# Designing a nanobody against an OmpR/PhoB-type domain

The target was an OmpR/PhoB-type domain-containing protein from Dysgonomonadaceae.

Target sequence: MLFAYLLTKKYGIRRNTIVRHRNGTWNIGYTFFNPVSGKLRCEEKTVSLPAQQLKIFQWLLEDENHRIEKIVLQETFWAGSFTGYNSMTGSINRLRNYLNEVGCDFTVSTEKGSDWYELVVKEK

Starting nanobody, numbered sequentially along the chain: QVQLQESGGGLVQAGGSLRLSCAVSGITYDRFAVYWYRQAPGKQRELVAIILSMGSPFYADSAKGRFTISRDNTKNTVYLQMDNLKPEDTAVYYCNAKYRRRRYWGQGTQVTVSS

In silico complex, binder last:
């Protein structure tokens, strides 16, 4: 409560907001992210994203809708691979696990039949 | 109104370099993502590189270590520097801009790499 209260009071940061700071760092809800270091921090927890998950997370954040087209993601990292779809889903699952480990209120969602992965706030 | 113009293609020997340009007009006071695609005869169009609206670059495996995407915001132009070119890089290269949920395509520029 006090941690969240101070962030909201001073910076307008809420559980469901994505904020980009002038120095290029982010708050994804109450989770702080530095794209240069690849580190996520929430309260006393810190998680470092490996290079691929870091790139995917930056892409999700920088997109105006916080989405990546599945075909474009597959083409970017797994072009020509017979197992590319499975590698893509595995990589997204790893990103989800890092976000969950740091206690981030956001996750990477997709819907059956959709062409997108999307960064969304988790239901409570 | 949004228009893309590719340039810089041509004939080059294997091992050589080319710099492609994608000049974007019709977007003012805003940032946009640019995608480079290529299509060789008889093949499907494939992604080569992306520069996101805030400047983060991404590369397909075929381009990693050889190609560099960059942007010059003062000229509203995105570049694809292609080094150590191989005959398999021969294709028409297209730029594509993503802006306000729409995609815009250029006409393409031919790159031919001879052995």
């Amino acid at each position: 409560m006090l941690f969240a209260y101070l962030l909201t009071k001073k910076y307008g940061i809420r559980r469901n907001t994505i904020v980009r700071h002038r120095n290029g760092t982010w708050n994804i809800g109450y989770t702080f992210f530095n794209p240069v270091s690849g580190k996520l921090r929430c309260e006393e927890k810190t998680v470092s994203l490996p290079a691929q998950q870091l790139k995917i997370f930056q892409w999700l954040l920088e997109d105006e809708n916080h989405r990546i087209e599945k075909i474009v993601l597959q083409e970017t990292f797994w072009a020509g691979s017979f197992t590319g779809y499975n590698s893509m889903t595995g990589s997204i699952n790893r990103l989800r696990n890092y976000l969950n480990e740091v206690g981030c209120d956001f996750t990477v969602s997709t819907e059956k039949g959709s062409d997108w992965y999307e960064l969304v706030v988790k239901e409570k | 109104q949004v228009q893309l113009q590719e340039s810089g293609g041509g004939l080059v020997q294997a091992g050589g370099s080319l710099r492609l340009s994608c000049a974007v007009s019709g977007i003012t006071y805003d940032r946009f993502a640019v995608y480079w695609y290529r299509q060789a005869p008889g093949k499907q169009r494939e992604l080569v590189a992306i520069i996101l609206s805030m400047g983060s670059p991404f590369y397909a495996d075929s381009a990693k270590g050889r190609f560099t995407i960059s942007r010059d915001n003062t000229k509203n132009t995105v570049y694809l520097q292609m080094d150590n070119l191989k005959p398999e890089d021969t294709a028409v290269y297209y730029c594509n801009a993503k802006y306000r949920r729409r995609r815009y395509w250029g006409q393409g520029t031919q790159v031919t790499v001879s052995s």

Nothing was measured in the lab; all structures and effects on binding are model predictions.

1. The first candidate carried M54Y in the nanobody's CDR2, where Met54 lay against the target's Arg20, Trp26 and Glu62. It ranked higher than the starting design and became the running best. Tyr54 kept those neighbours and added a hydrogen bond from its backbone to Glu62. A flat ring probably suited the tryptophan and arginine surfaces better than a flexible chain, and may have settled the loop.

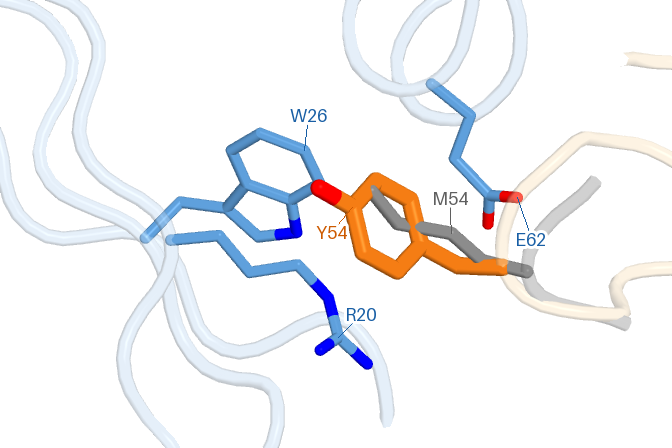
M54Y beside the target's Arg20, Trp26 and Glu62, with the old side chain gray, the new one orange and target residues blue. These views use one predicted model apiece and draw its polar contacts as dashes; a bond that most other predictions lack is treated as absent in the text.

2. In CDR3, R101K replaced an arginine that touched the target's Asn65 and sat near the like charge of its Arg67. Predicted affinity was essentially unchanged, and the running best stayed. Lys101 still touched Asn65 but was no longer close to Arg67, which suggests that any repulsion there had cost little.

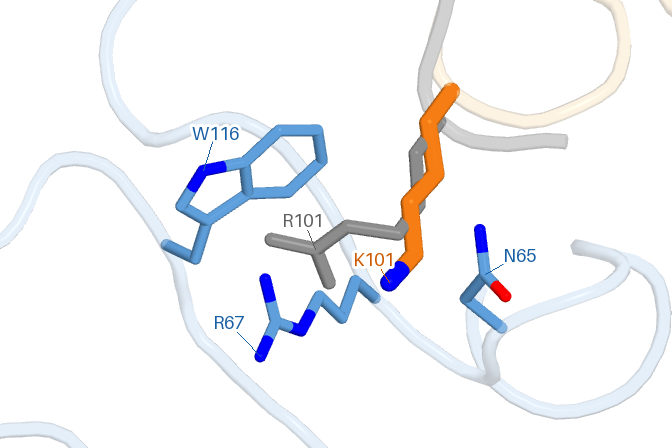
R101K with the target's Asn65, Arg67 and Trp116.

3. L52Y changed a CDR2 leucine nestled against the target's Trp59 and Glu62. The candidate ranked far lower and was dropped. The model could not place this nanobody reliably, so there were no new contacts to interpret. One possibility is that tyrosine was too bulky for the space leucine filled.

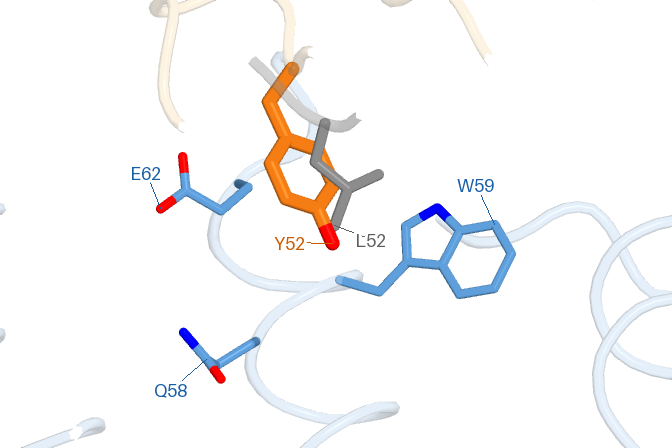
L52Y with the target's Gln58, Trp59 and Glu62.

4. Y54K put lysine in place of the ring resting on the target's Arg20, Trp26 and Glu62. Predicted binding was weaker, so Tyr54 stayed. Lys54 touched only Glu62, and the nanobody's Phe58 lost contact with the target's Thr76. A positive charge beside a glutamate apparently could not make up for the lost packing.

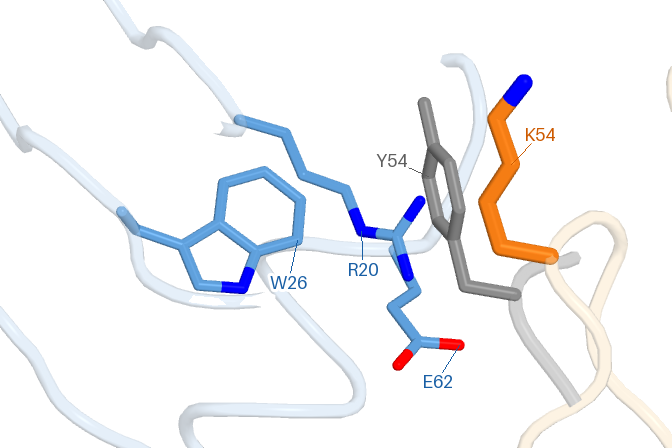
Y54K with the target's Arg20, Trp26 and Glu62.

5. Farther along CDR2, S56K replaced a serine that hydrogen-bonded to the target's Glu62. The result was a large predicted loss, and serine was retained. No dependable arrangement of the complex emerged, leaving the cause uncertain, though a long side chain may not have fitted so close to the target.

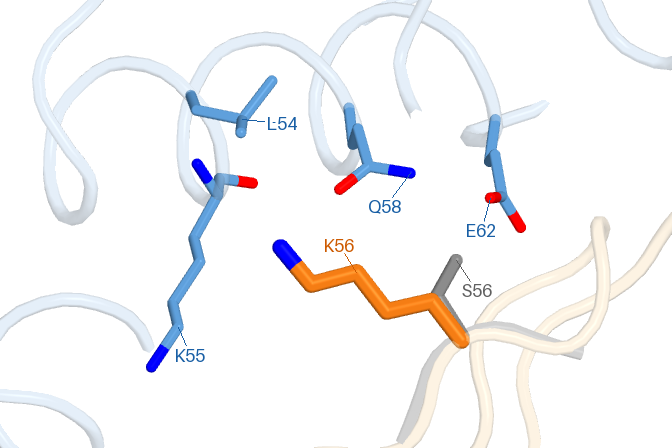
S56K laid onto the earlier design's pose, with the target's Leu54, Lys55, Gln58 and Glu62.

6. F58Y added a hydroxyl to a CDR2 ring that sat among the target's Lys55, Trp59, Thr76 and Phe77. The substitution was predicted to stabilize the complex and joined M54Y in the running best. Tyr58 preserved the packing and formed hydrogen bonds to the backbone of Lys55 and Trp59. The gain probably came from the hydroxyl finding polar partners while the ring stayed in place.

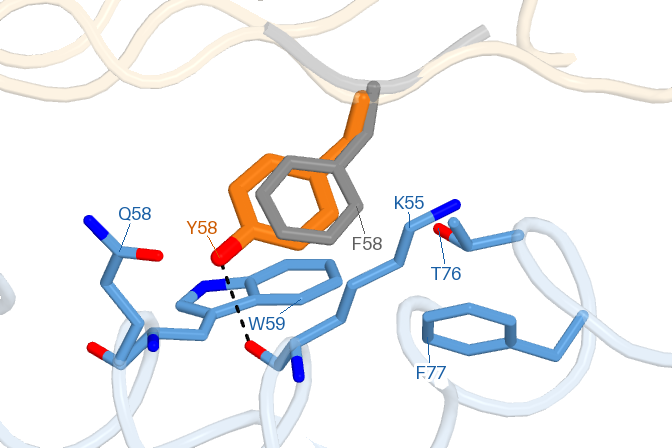
F58Y with the target's Lys55, Gln58, Trp59, Thr76 and Phe77.

7. The next candidate combined S53R+R101G. Ser53 in CDR2 had hydrogen-bonded to the backbone of the target's Glu62, while Arg101 touched the target's Asn65 and bonded through its own backbone to Glu64. Predicted affinity was higher, and both substitutions entered the running best. Arg53 kept the hydrogen bond and added packing against Glu62 and Glu64; Gly101 gave up Asn65 but kept its bond to Glu64. Arginine plausibly suited this acidic stretch, and glycine may have relaxed CDR3, but their contributions could not be separated.

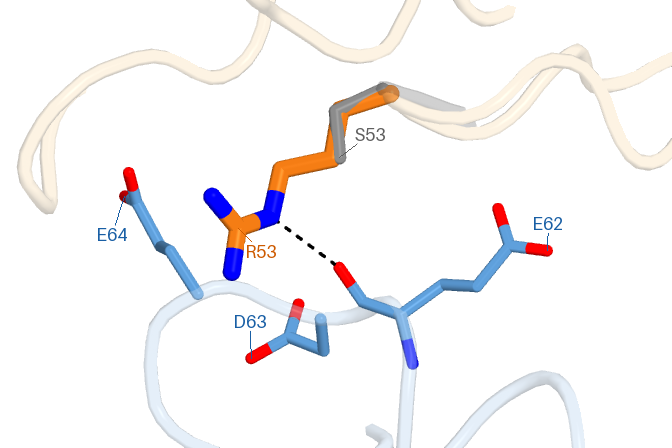
S53R with the target's Glu62, Asp63 and Glu64.

8. K98S exchanged the CDR3 lysine that formed a salt bridge with the target's Asp63. This candidate ranked lower and was set aside. Ser98 made no lasting contact with the target, presumably because a short, neutral side chain offered neither the reach nor the charge to hold the aspartate.

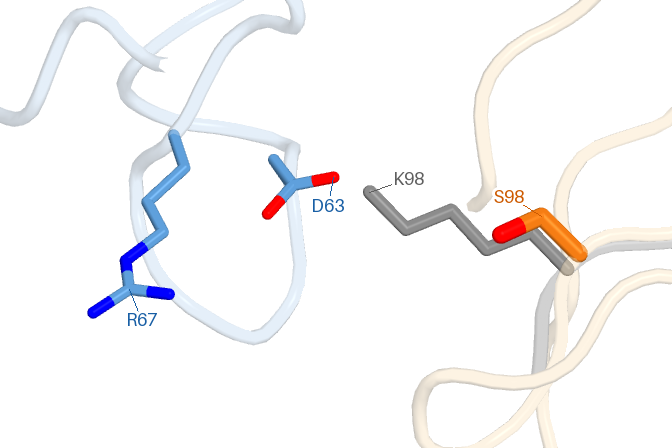
K98S with the target's Asp63 and Arg67.

9. R53Y+K98H altered both the arginine lying along the target's Glu62 and Glu64 and the lysine paired with its Asp63. Predicted binding was far weaker, and neither substitution was kept. Tyr53 only grazed Glu62, and His98 found no consistent partner. The nanobody's Arg100 and Gly101 lost their backbone hydrogen bonds to Glu64, while its Asp30 came near that like-charged residue. A new hydrogen bond from the nanobody's Tyr37 to the target's Glu75 evidently did not compensate. Removing positive charge likely loosened the hold on the acidic loop, although neither substitution could be blamed alone.

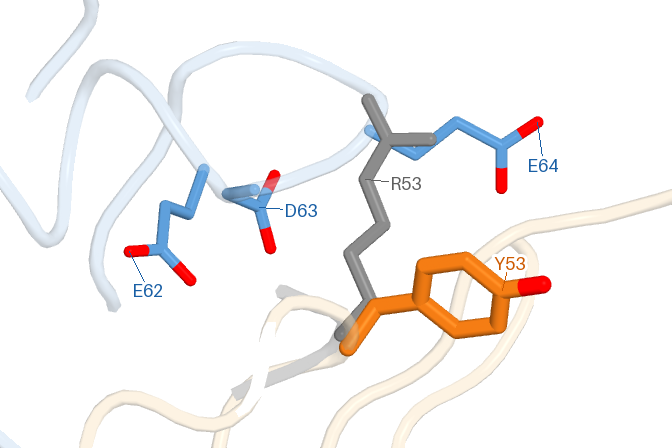
R53Y with the target's Glu62, Asp63 and Glu64.

10. Y58R replaced the tyrosine that contacted the target's Lys55, Trp59, Thr76 and Phe77 and bonded to the backbone of Lys55 and Trp59. It was predicted to destabilize the complex greatly, so Tyr58 remained. Arg58 still touched Lys55 and Trp59 and bonded to the Lys55 backbone, but the bond to Trp59 and the packing against Thr76 and Phe77 were gone. The site seemed to need an aromatic ring to span these helical surfaces.

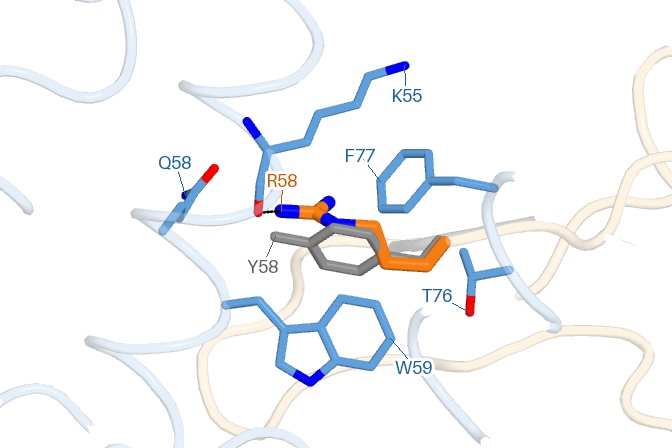
Y58R with the target's Lys55, Gln58, Trp59, Thr76 and Phe77.

11. With Y54V, valine took over from the tyrosine covering the target's Arg20, Trp26 and Glu62. Predicted affinity was much lower, and the running best was unchanged. Val54 reached only Glu62, and its backbone no longer bonded to it. The nanobody's Arg53 also lost its hydrogen bond to Glu62, and its Tyr58 parted from the target's Thr76. A short, branched side chain here appeared to unsettle much of CDR2.

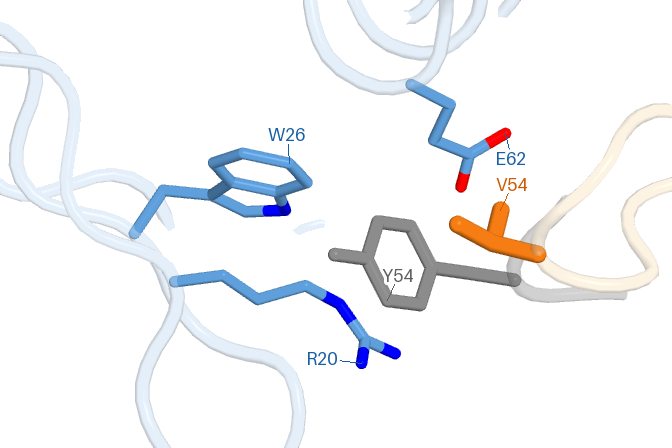
Y54V with the target's Arg20, Trp26 and Glu62.

12. L52G removed the side chain that leaned on the target's Trp59 and Glu62. A large predicted loss followed, and the candidate was discarded. Gly52 scarcely reached Glu62. The nanobody's Tyr54 lost its backbone hydrogen bond to Glu62, and its Tyr58 lost both the bond to the target's Lys55 and the contact with Thr76. Leucine probably filled a hollow and thereby helped position its neighbours.

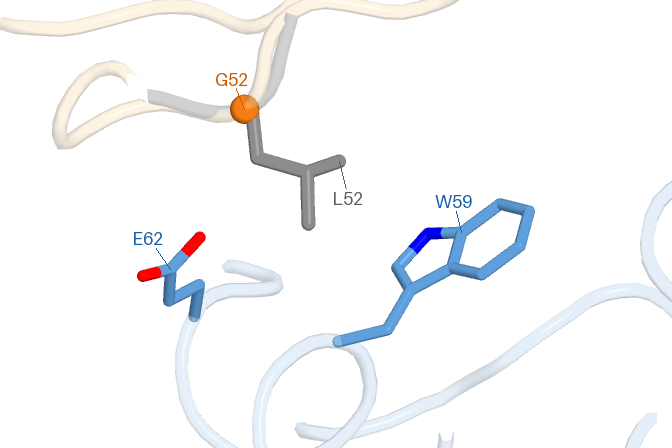
L52G with the target's Trp59 and Glu62.

13. S56H changed the CDR2 serine, which in the running best hydrogen-bonded to the target's Gln58 and Glu62. The candidate ranked far lower and was not adopted. His56 kept those bonds and even added packing against the same residues, while the nanobody's Tyr58 lost its bond to the backbone of the target's Trp59. The larger side chain may have nudged Tyr58, but the contacts did not fully explain so large a drop.

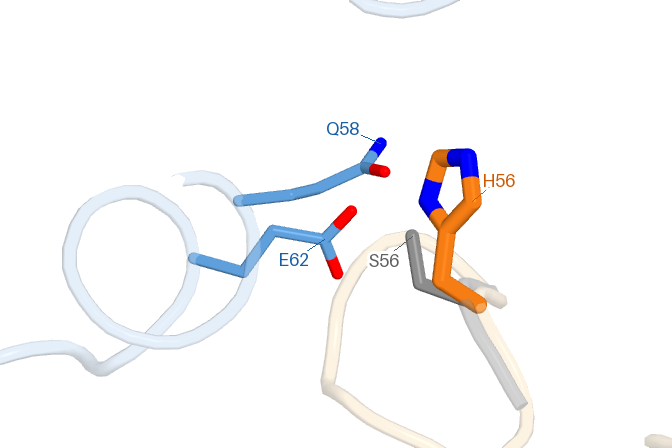
S56H with the target's Gln58 and Glu62.

14. Y54F took the hydroxyl off the ring set against the target's Arg20, Trp26 and Glu62. The candidate ranked about level with the running best, which kept Tyr54. Phe54 reproduced the packing and the backbone hydrogen bond to Glu62. The ring therefore seemed to be what mattered here, in contrast to nanobody position 58, where the hydroxyl had brought a predicted gain.

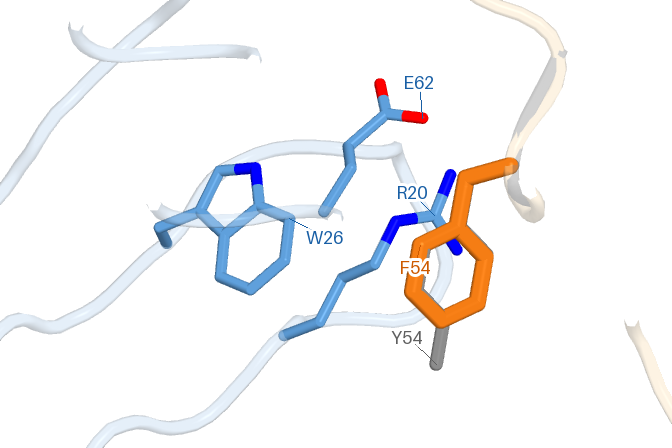
Y54F with the target's Arg20, Trp26 and Glu62.

15. L52Y came up again, now in a nanobody that had also acquired F58Y and S53R+R101G, with Leu52 still against the target's Trp59 and Glu62. Predicted binding was again far weaker, and leucine stayed. As before, the model found no trustworthy placement on the target. Together with L52G, this suggested a site sensitive to side-chain size in both directions.

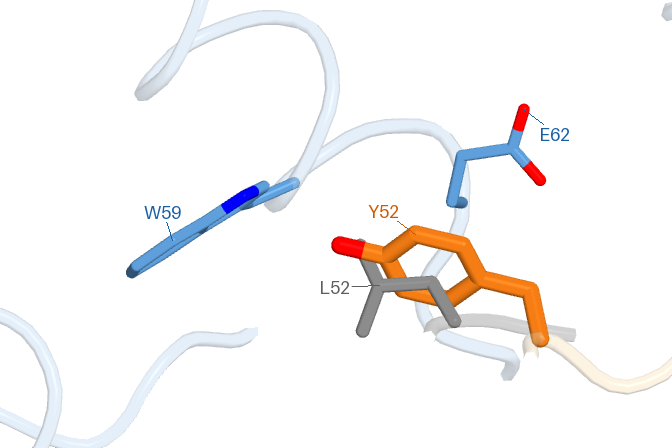
L52Y with the target's Trp59 and Glu62.

16. R53E reversed the charge of the arginine that lay against the target's Glu62 and Glu64 and bonded to the Glu62 backbone. Predicted affinity was lower, so Arg53 was retained. Glu53 lost those contacts and sat near the target's Asp63. Repulsion between the acids and the missing contacts probably both contributed.

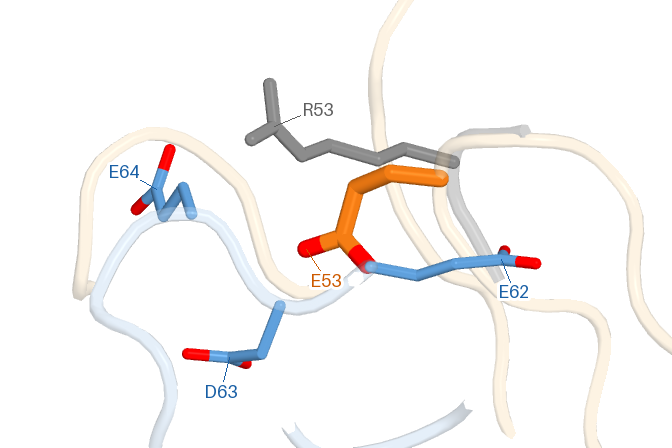
R53E with the target's Glu62, Asp63 and Glu64.

The best design overall was candidate 7, carrying S53R+M54Y+F58Y+R101G. It ranked far higher than the starting nanobody, and its interface was predicted with confidence.

Final sequence: QVQLQESGGGLVQAGGSLRLSCAVSGITYDRFAVYWYRQAPGKQRELVAIILRYGSPYYADSAKGRFTISRDNTKNTVYLQMDNLKPEDTAVYYCNAKYRGRRYWGQGTQVTVSS

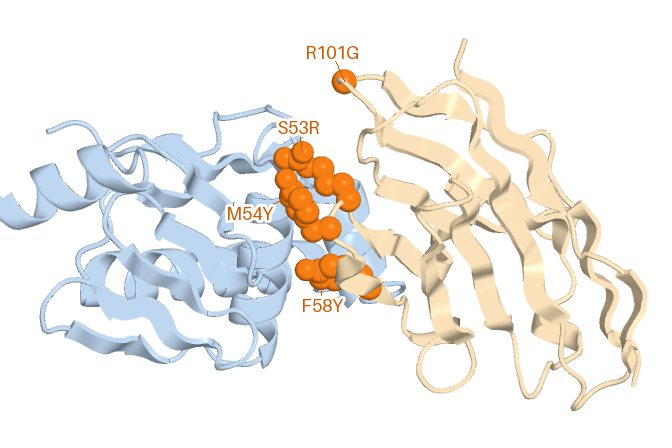
The whole final complex, with the target pale blue, the nanobody pale orange and the side chains that differ from the start as orange spheres.

Against this target, the predictions favor a closely fitted CDR2. They favor an aromatic ring at nanobody position 54, either tyrosine or phenylalanine, to cover the target's Arg20 and Trp26. At position 58 they favor tyrosine, which combines ring packing with hydrogen bonds to the target's backbone. The nanobody's Leu52 supplies a medium-sized hydrophobic group against the target's Trp59, and its Ser56 a small polar one beside Gln58 and Glu62.

Facing the target's acidic stretch from Glu62 to Glu64, the predictions favor the long, positive side chains of the nanobody's Arg53 and Lys98. Its positions 100 and 101 engage Glu64 through the backbone, and the side chain at 101 appears to matter little. The modelled interface also pairs the nanobody's Tyr35 with the target's Val72, Leu47 with Glu75 and Thr76, Ile50 with Trp59, and Arg103 with Glu69, though these positions were never varied.

On the nanobody, the predictions argue against tyrosine or glycine at 52, large side chains at 56, giving up the ring at 54 or 58, an acid at 53, and removing the positive charge at 98.